Scientist: Which surface of the bacterial UPF0102 protein VU01_11964 does this antibody Fv cover?

The target sequence is: MLRKIELSGEQTPASGMKTPNPGKDSRKATGRSGEDLAVQYLEQQGYIILERNYRLRIGEVDIIARDEEYLVFIEVKTRRSRRFGSPFEAVDIRKQQQIFKIAAAYLHGKELPVRFDVVAVHLNGQDVRVEVLKNAFEGCG

The starting design is: VH: EVQLVESGGGLVQPGGSLRLSCAASGFTFSFSHMHWVRQAPGKGLEWVASILVTKSKTYYADSVKGRFTISADTSKNTAYLQMNSLRAEDTAVYYCARFTSGRGLDYWGQGTLVTVSS VL: DIQMTQSPSSLSASVGDRVTITCRASQSIFILLAWYQQKPGKAPKLLIYSADNLQSGVPSRFSGSRSGTDFTLTISSLQPEDFATYYCQQFFSPPYTFGQGTKVEIK

Co-folded model of the target and the binder:
Amino acid sequence: MLRKIELSGEQTPASGMKTPNPGKDSRKATGRSGEDLAVQYLEQQGYIILERNYRLRIGEVDIIARDEEYLVFIEVKTRRSRRFGSPFEAVDIRKQQQIFKIAAAYLHGKELPVRFDVVAVHLNGQDVRVEVLKNAFEGCG
Amino acid sequence: EVQLVESGGGLVQPGGSLRLSCAASGFTFSFSHMHWVRQAPGKGLEWVASILVTKSKTYYADSVKGRFTISADTSKNTAYLQMNSLRAEDTAVYYCARFTSGRGLDYWGQGTLVTVSS
Amino acid sequence: DIQMTQSPSSLSASVGDRVTITCRASQSIFILLAWYQQKPGKAPKLLIYSADNLQSGVPSRFSGSRSGTDFTLTISSLQPEDFATYYCQQFFSPPYTFGQGTKVEIK
Repeated sequence: MLRKIELSGEQTPASGMKTPNPGKDSRKATGRSGEDLAVQYLEQQGYIILERNYRLRIGEVDIIARDEEYLVFIEVKTRRSRRFGSPFEAVDIRKQQQIFKIAAAYLHGKELPVRFDVVAVHLNGQDVRVEVLKNAFEGCG
Repeated sequence: EVQLVESGGGLVQPGGSLRLSCAASGFTFSFSHMHWVRQAPGKGLEWVASILVTKSKTYYADSVKGRFTISADTSKNTAYLQMNSLRAEDTAVYYCARFTSGRGLDYWGQGTLVTVSS
Repeated sequence: DIQMTQSPSSLSASVGDRVTITCRASQSIFILLAWYQQKPGKAPKLLIYSADNLQSGVPSRFSGSRSGTDFTLTISSLQPEDFATYYCQQFFSPPYTFGQGTKVEIK
């Protein structure tokens, strides 16, 4: 089941929210910022980011992070929706298998707890909501 | 501009108590991860405690567990270190610092001196 | 707890020398290590984060590297203002331990 957490799209910059040229800055920031917004939110939640866009021949994982005792492998899904609160889409089984193999390679035989999370970034015009599903899928077992 | 200002240090007898304050500005305090680090005279840095403010999640060094309490007041943008049952080995300059994920302790206060002596 | 062992504990070098300071973690911390510089009477200053990333405003003569659990801070050409004590810190797991420090003295 998806775990809905309190939205914290409040990244309160020192100067508050600016109204930049929407066709230029907001589009580029939003498009490029889907993963950036996920990282900012995860950092606010206490995740410590290790890797972004970690790629091996077998595939790519969007974020590798530390959350408490867990090493967490994270898939980011960015959606442009007029409604916030939509459920997360499941990560398909082939992507799950790729991420499992990447986790095994990254661990290189080390024994520590591993977790697989999904972060949904919902973009509705200027509104941004970020939701995290912890343990969105489990490793082979 | 990020600023951290410690206060509350001073001279105290063994077994006494002090509360240190870390007034923060220039960032969103409620989303921050705040740390206390101390340095005894002529010695190295020692991590003391941390708080993830948004979740009130706290961690402590074994040397201070049960005696020190880290806390935060978001209405005042201030982190605190309540130090009880003070010992001579707690004598140090105490720094507060902000943790930024992917960076470590990127902003530090100036430090406040705590001297525990009879 | 994760032990961070720095070496050497002190060194003396001339302006222009290449200086290398090492830090070893007692277990894997992946890349979650930072380096700090502290000058006398001042708070520490972040130099390197995530093992090899240079903090903004830090001169490019500073660099970091990692091999397994061994981490290295290098100053490629020592300058007079680099007189300081250097610390590593892991932030993989609390307690977030520091190395004992390396004092760099300039002749």

Colleague: It covers a patch of hydrophobic strand residues, bordered by helices and loops carrying polar and charged side chains. All structures here are modeled, and every binding outcome is a prediction from the modeled interface, not a measurement. HC and LC mark the antibody's heavy and light chains, each numbered sequentially.

At the start, HC Phe99, LC Leu32 and LC Phe91 gather around target Ile48. LC Phe30 rests against target Leu50, Leu71, Tyr106 and Lys110, while the heavy chain loops reach the target's Glu43 to Gly46 stretch.

Scientist: What do HC Phe31Leu and LC Ile31Val do?

Colleague: This candidate is predicted to bind more tightly and becomes the running best. Both smaller side chains keep their partners, HC Leu31 against target Gln44 and LC Val31 against target Leu50. The pose shifts, and HC His33 gains a hydrogen bond to the backbone of target Glu43. Less bulk may let the antibody settle differently, but neither substitution can be credited alone.

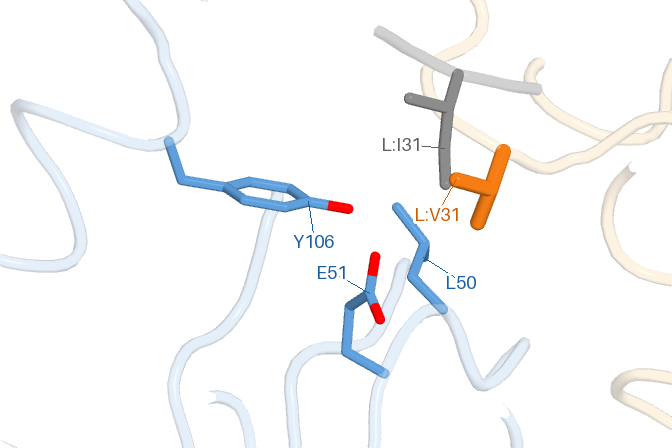
LC Ile31Val is shown with the old side chain in gray, the new one in orange, and target Leu50, Glu51 and Tyr106 in blue. Only one of the repeated predictions is pictured each time, with dashes for its possible hydrogen bonds; only those that persist from model to model count as bonds in the text.

Scientist: Building on that, what about HC Thr54Val with LC Phe30Leu?

Colleague: The predicted effect is strongly negative, so neither is kept. Beforehand, HC Thr54 only grazes target Gln44, whereas LC Phe30 nestles among target Leu50, Leu71, Tyr106, Leu107, Lys110 and Leu112. Leucine may fill that largely hydrophobic site less well than a broad ring, but the candidate has no reliable pose to confirm it.

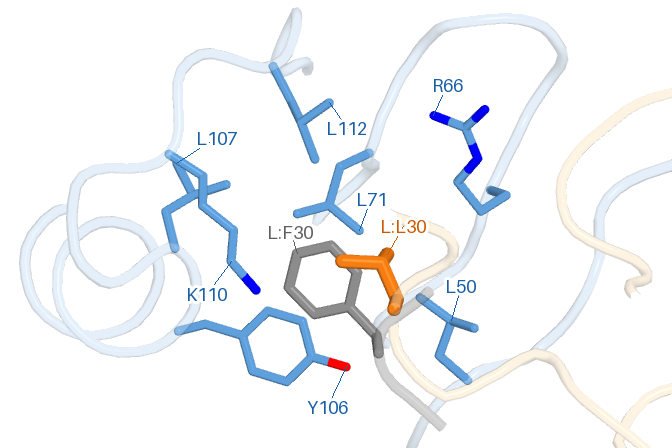
LC Phe30Leu is shown with target Leu50, Leu71, Tyr106, Leu107, Lys110 and Leu112.

Scientist: And HC His33Gln, HC Val53Ile and HC Gly102Ser?

Colleague: The predicted effect is positive, and all three join the running best. HC Gly102, in CDR-H3, only brushes target Ile49, but serine hydrogen bonds to target Glu43, a natural partner for a hydroxyl. The pose shifts, and HC Gln33 loses histidine's bond to that residue's backbone. HC position 53 has no stable contact before or after. The serine is a plausible contributor, though its effect is not isolated.

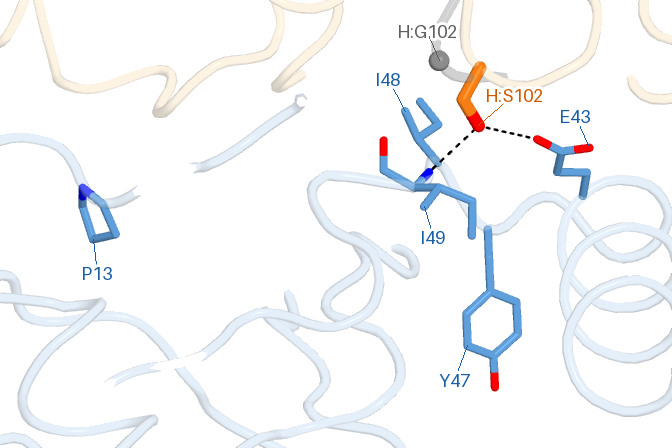
HC Gly102Ser is shown with target Glu43, Tyr47, Ile48 and Ile49.

Scientist: How do HC Lys55Gly, LC Phe30Gln and LC Phe92Tyr fare?

Colleague: That candidate is predicted to bind far more weakly and is dropped. In the running best, HC Lys55 lies against target Gln45 and bonds to its backbone, despite the like charge of target Lys134 nearby. LC Phe92 touches target Arg66 and Leu112, and its backbone hydrogen bonds to that arginine. No dependable pose emerges, but polar glutamine seems ill suited to the LC Phe30 site, and glycine removes the lysine side chain altogether.

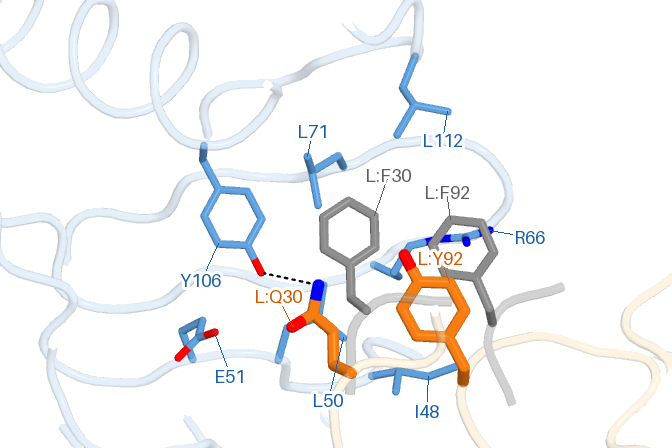
LC Phe30Gln and LC Phe92Tyr are shown with target Leu50, Arg66, Leu71, Tyr106 and Leu112.

Scientist: What comes of LC Phe91Tyr with LC Tyr96Phe?

Colleague: Binding is predicted to be weaker, and the running best stands. Both CDR-L3 rings go from skimming target Ile48 to resting firmly on it, so the contacts do not explain the loss.

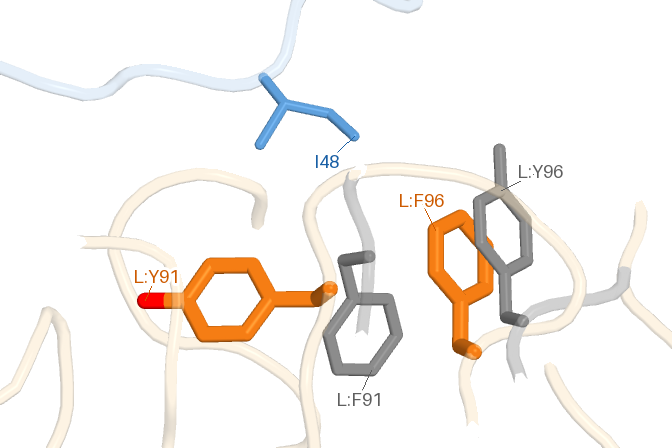
LC Phe91Tyr and LC Tyr96Phe are shown with target Ile48.

Scientist: What about HC Leu52Ile and LC Leu32Val?

Colleague: The predicted effect is large and negative, so both are discarded. HC Ile52 still sits against target Gly46. LC Val32 keeps target Leu50 but no longer reaches target Ile48, and LC Phe30 loses target Leu71. Both new side chains branch close to the backbone, which might alter how the loops fit.

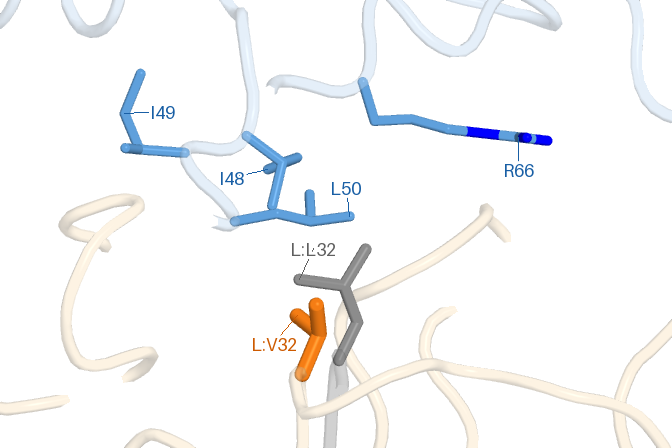
LC Leu32Val is shown with target Ile48, Ile49, Leu50 and Arg66.

Scientist: And HC Thr100Leu with LC Leu32Ala?

Colleague: The predicted effect is about neutral, and the running best stays. LC Ala32 loses target Ile48 and hardly reaches target Leu50. HC Leu100 grazes target Glu43, where threonine has no stable contact. Elsewhere, LC Phe91 settles onto target Ile48, LC Phe92 onto target Leu50, and the HC Ser101 backbone bonds to target Glu43. These gains may compensate, so a smaller residue at LC position 32 is not necessarily costly.

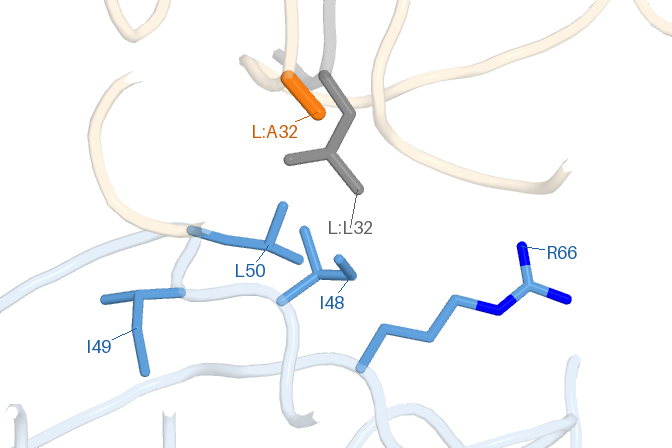
LC Leu32Ala is shown with target Ile48, Ile49, Leu50 and Arg66.

Scientist: What if HC Thr100Leu comes with HC Arg103Glu?

Colleague: This pair is predicted to bind more weakly and is not kept. HC Leu100 again just brushes target Glu43, and HC position 103 has no lasting contact with either charge. An added negative charge on the loop facing that glutamate could be unfavorable, but direct contacts offer no explanation.

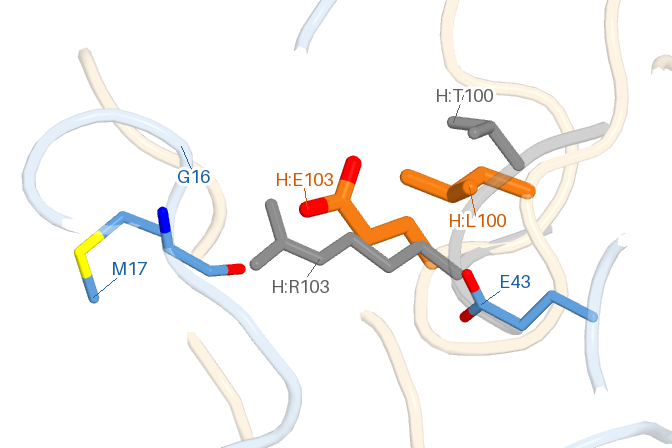
HC Arg103Glu and HC Thr100Leu are shown with target Gly16, Met17 and Glu43, with the old binder laid onto the new pose.

Scientist: What do HC Ser102Gly and LC Phe92Ser do?

Colleague: Predicted binding is much weaker, leaving the running best unchanged. Glycine lacks the hydroxyl that bonds to target Glu43, and serine lacks the ring that covers target Arg66 and Leu112. Either loss could matter, and the model cannot place this candidate reliably.

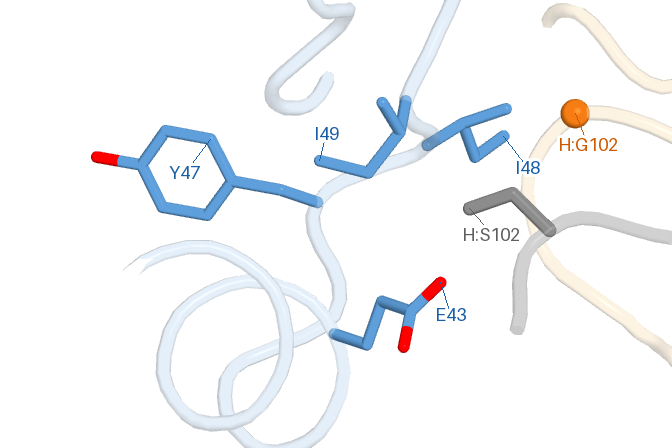
HC Ser102Gly is shown with target Glu43, Tyr47, Ile48 and Ile49.

Scientist: How about HC Leu52Thr and HC Tyr59Phe, in CDR-H2?

Colleague: The predicted effect is negative, and neither carries forward. HC Thr52 trades leucine's firm contact with target Gly46 for glancing ones along target Gln44 to Gly46. HC Phe59, lacking the hydroxyl, loses the hydrogen bond to target Glu68. HC Lys55 also loses its bond to the target Gln45 backbone, suggesting that this whole edge loosens.

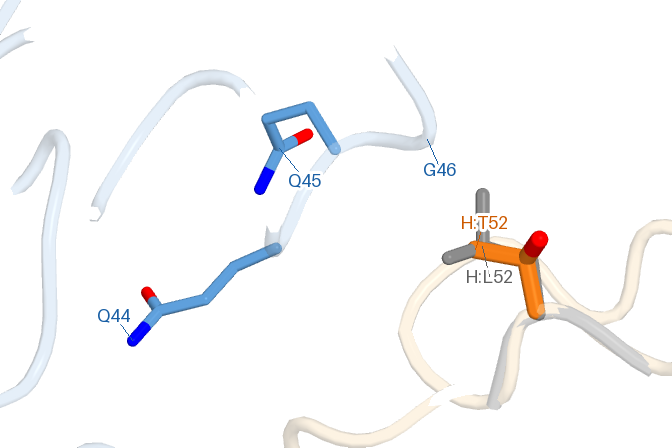
HC Leu52Thr is shown with target Gln44, Gln45 and Gly46, with the old binder laid onto the new pose.

Scientist: And HC Ser102Tyr, LC Leu32Val and LC Asn53Asp?

Colleague: This candidate is predicted to bind far more weakly and is set aside. Its pose is uncertain. Tyrosine may be too large where serine meets target Glu43, and LC Val32 may again miss target Ile48. LC Asn53 has no stable contact to lose.

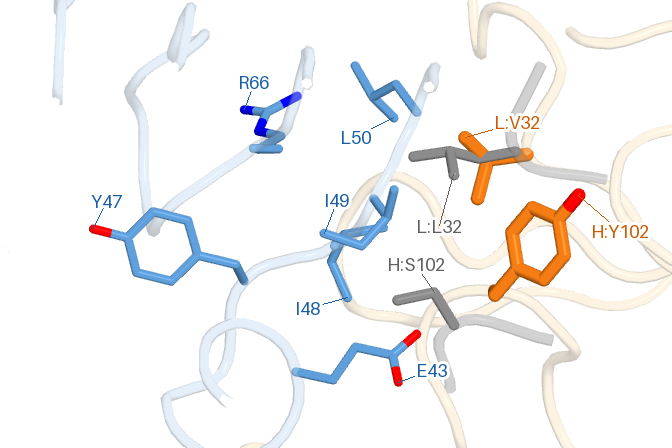
LC Leu32Val and HC Ser102Tyr are shown with target Glu43, Ile48, Ile49 and Leu50.

Scientist: What happens with HC Ser102Arg, LC Phe30Lys and LC Phe92Ala?

Colleague: The predicted effect is strongly negative, so the running best holds. Arginine could in principle pair with target Glu43, but there is no trustworthy pose to show it. Meanwhile, lysine brings charge to the site around target Leu50 and Lys110, and alanine removes the ring beside target Arg66.

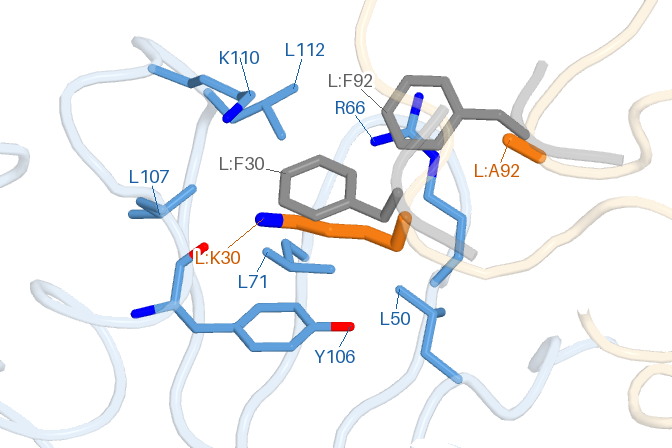
LC Phe30Lys and LC Phe92Ala are shown with target Leu50, Arg66, Tyr106 and Lys110, with the variant laid onto the earlier design's pose.

Scientist: What about HC Ser102Pro, LC Phe30Ser and LC Phe92Asn?

Colleague: Much weaker binding is predicted, and none is retained. Proline cannot donate serine's hydrogen bond to target Glu43, and small polar residues replace both rings touching target Leu112. Without a settled pose, these remain likely reasons only.

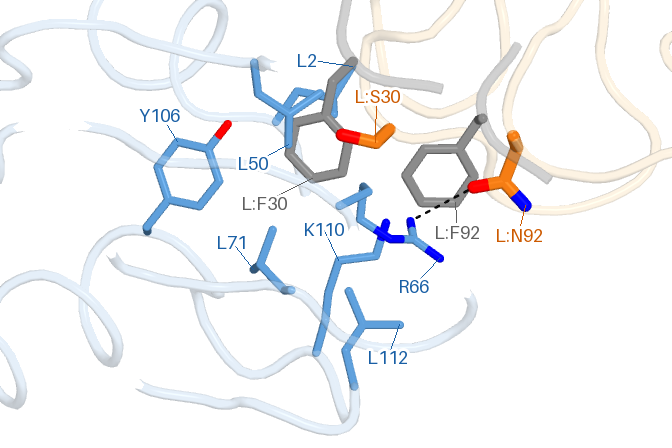
LC Phe30Ser and LC Phe92Asn are shown with target Leu50, Arg66, Leu71, Tyr106 and Leu112.

Scientist: And LC Phe30Tyr with LC Phe92Leu?

Colleague: The predicted effect is sharply negative, and both are dropped. Although the substitutions are conservative, no credible pose results. Tyrosine's hydroxyl may fit poorly among the target's leucines, or LC Leu92 may cover target Arg66 less well than a flat ring.

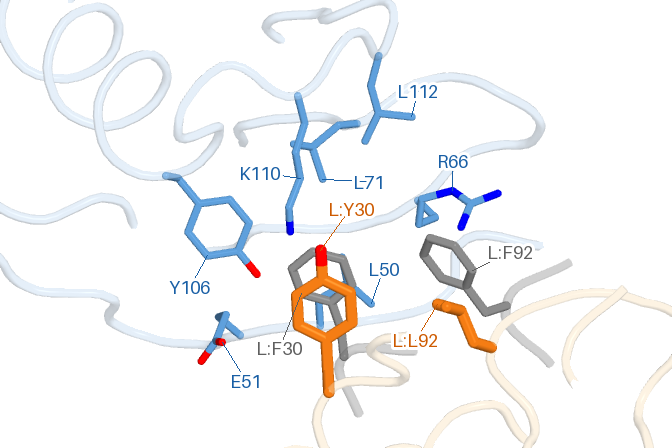
LC Phe30Tyr and LC Phe92Leu are shown with target Leu50, Arg66, Leu71, Tyr106 and Leu112.

Scientist: Which design is best overall?

Colleague: The one carrying HC Phe31Leu, HC His33Gln, HC Val53Ile, HC Gly102Ser and LC Ile31Val. It is predicted to bind more tightly than the start, and its interface is modeled with confidence.

Its sequence is: VH: EVQLVESGGGLVQPGGSLRLSCAASGFTFSLSQMHWVRQAPGKGLEWVASILITKSKTYYADSVKGRFTISADTSKNTAYLQMNSLRAEDTAVYYCARFTSSRGLDYWGQGTLVTVSS VL: DIQMTQSPSSLSASVGDRVTITCRASQSIFVLLAWYQQKPGKAPKLLIYSADNLQSGVPSRFSGSRSGTDFTLTISSLQPEDFATYYCQQFFSPPYTFGQGTKVEIK

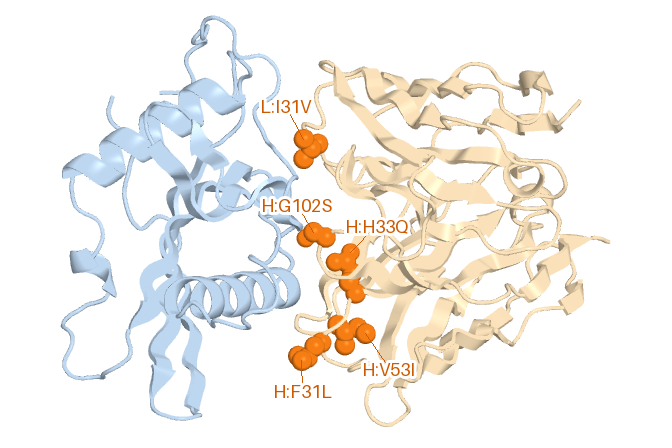
The whole final complex is shown with the target in pale blue, the binder in pale orange, and side chains that differ from the start as orange spheres.

Scientist: So what does this target want from a binder?

Colleague: The predictions favor hydrophobic cover at the center: phenylalanine at LC 30 in the site around target Leu50, Leu71 and Tyr106, phenylalanine at LC 92 against target Arg66 and Leu112, and HC Phe99 and LC Leu32 over target Ile48. Around that, they favor aliphatic contacts from HC Leu31, HC Leu52 and LC Val31. The rim takes hydrogen bonds, from HC Ser102 to target Glu43, HC Tyr59 to target Glu68, and HC Thr54 and HC Lys55 to the backbone of target Gln44 and Gln45.

They disfavor candidates that replace LC Phe30 or LC Phe92, even conservatively, put valine at LC 32, or give up HC Ser102 or HC Tyr59. Because every candidate combines substitutions, each of these preferences is an inference from groups of changes.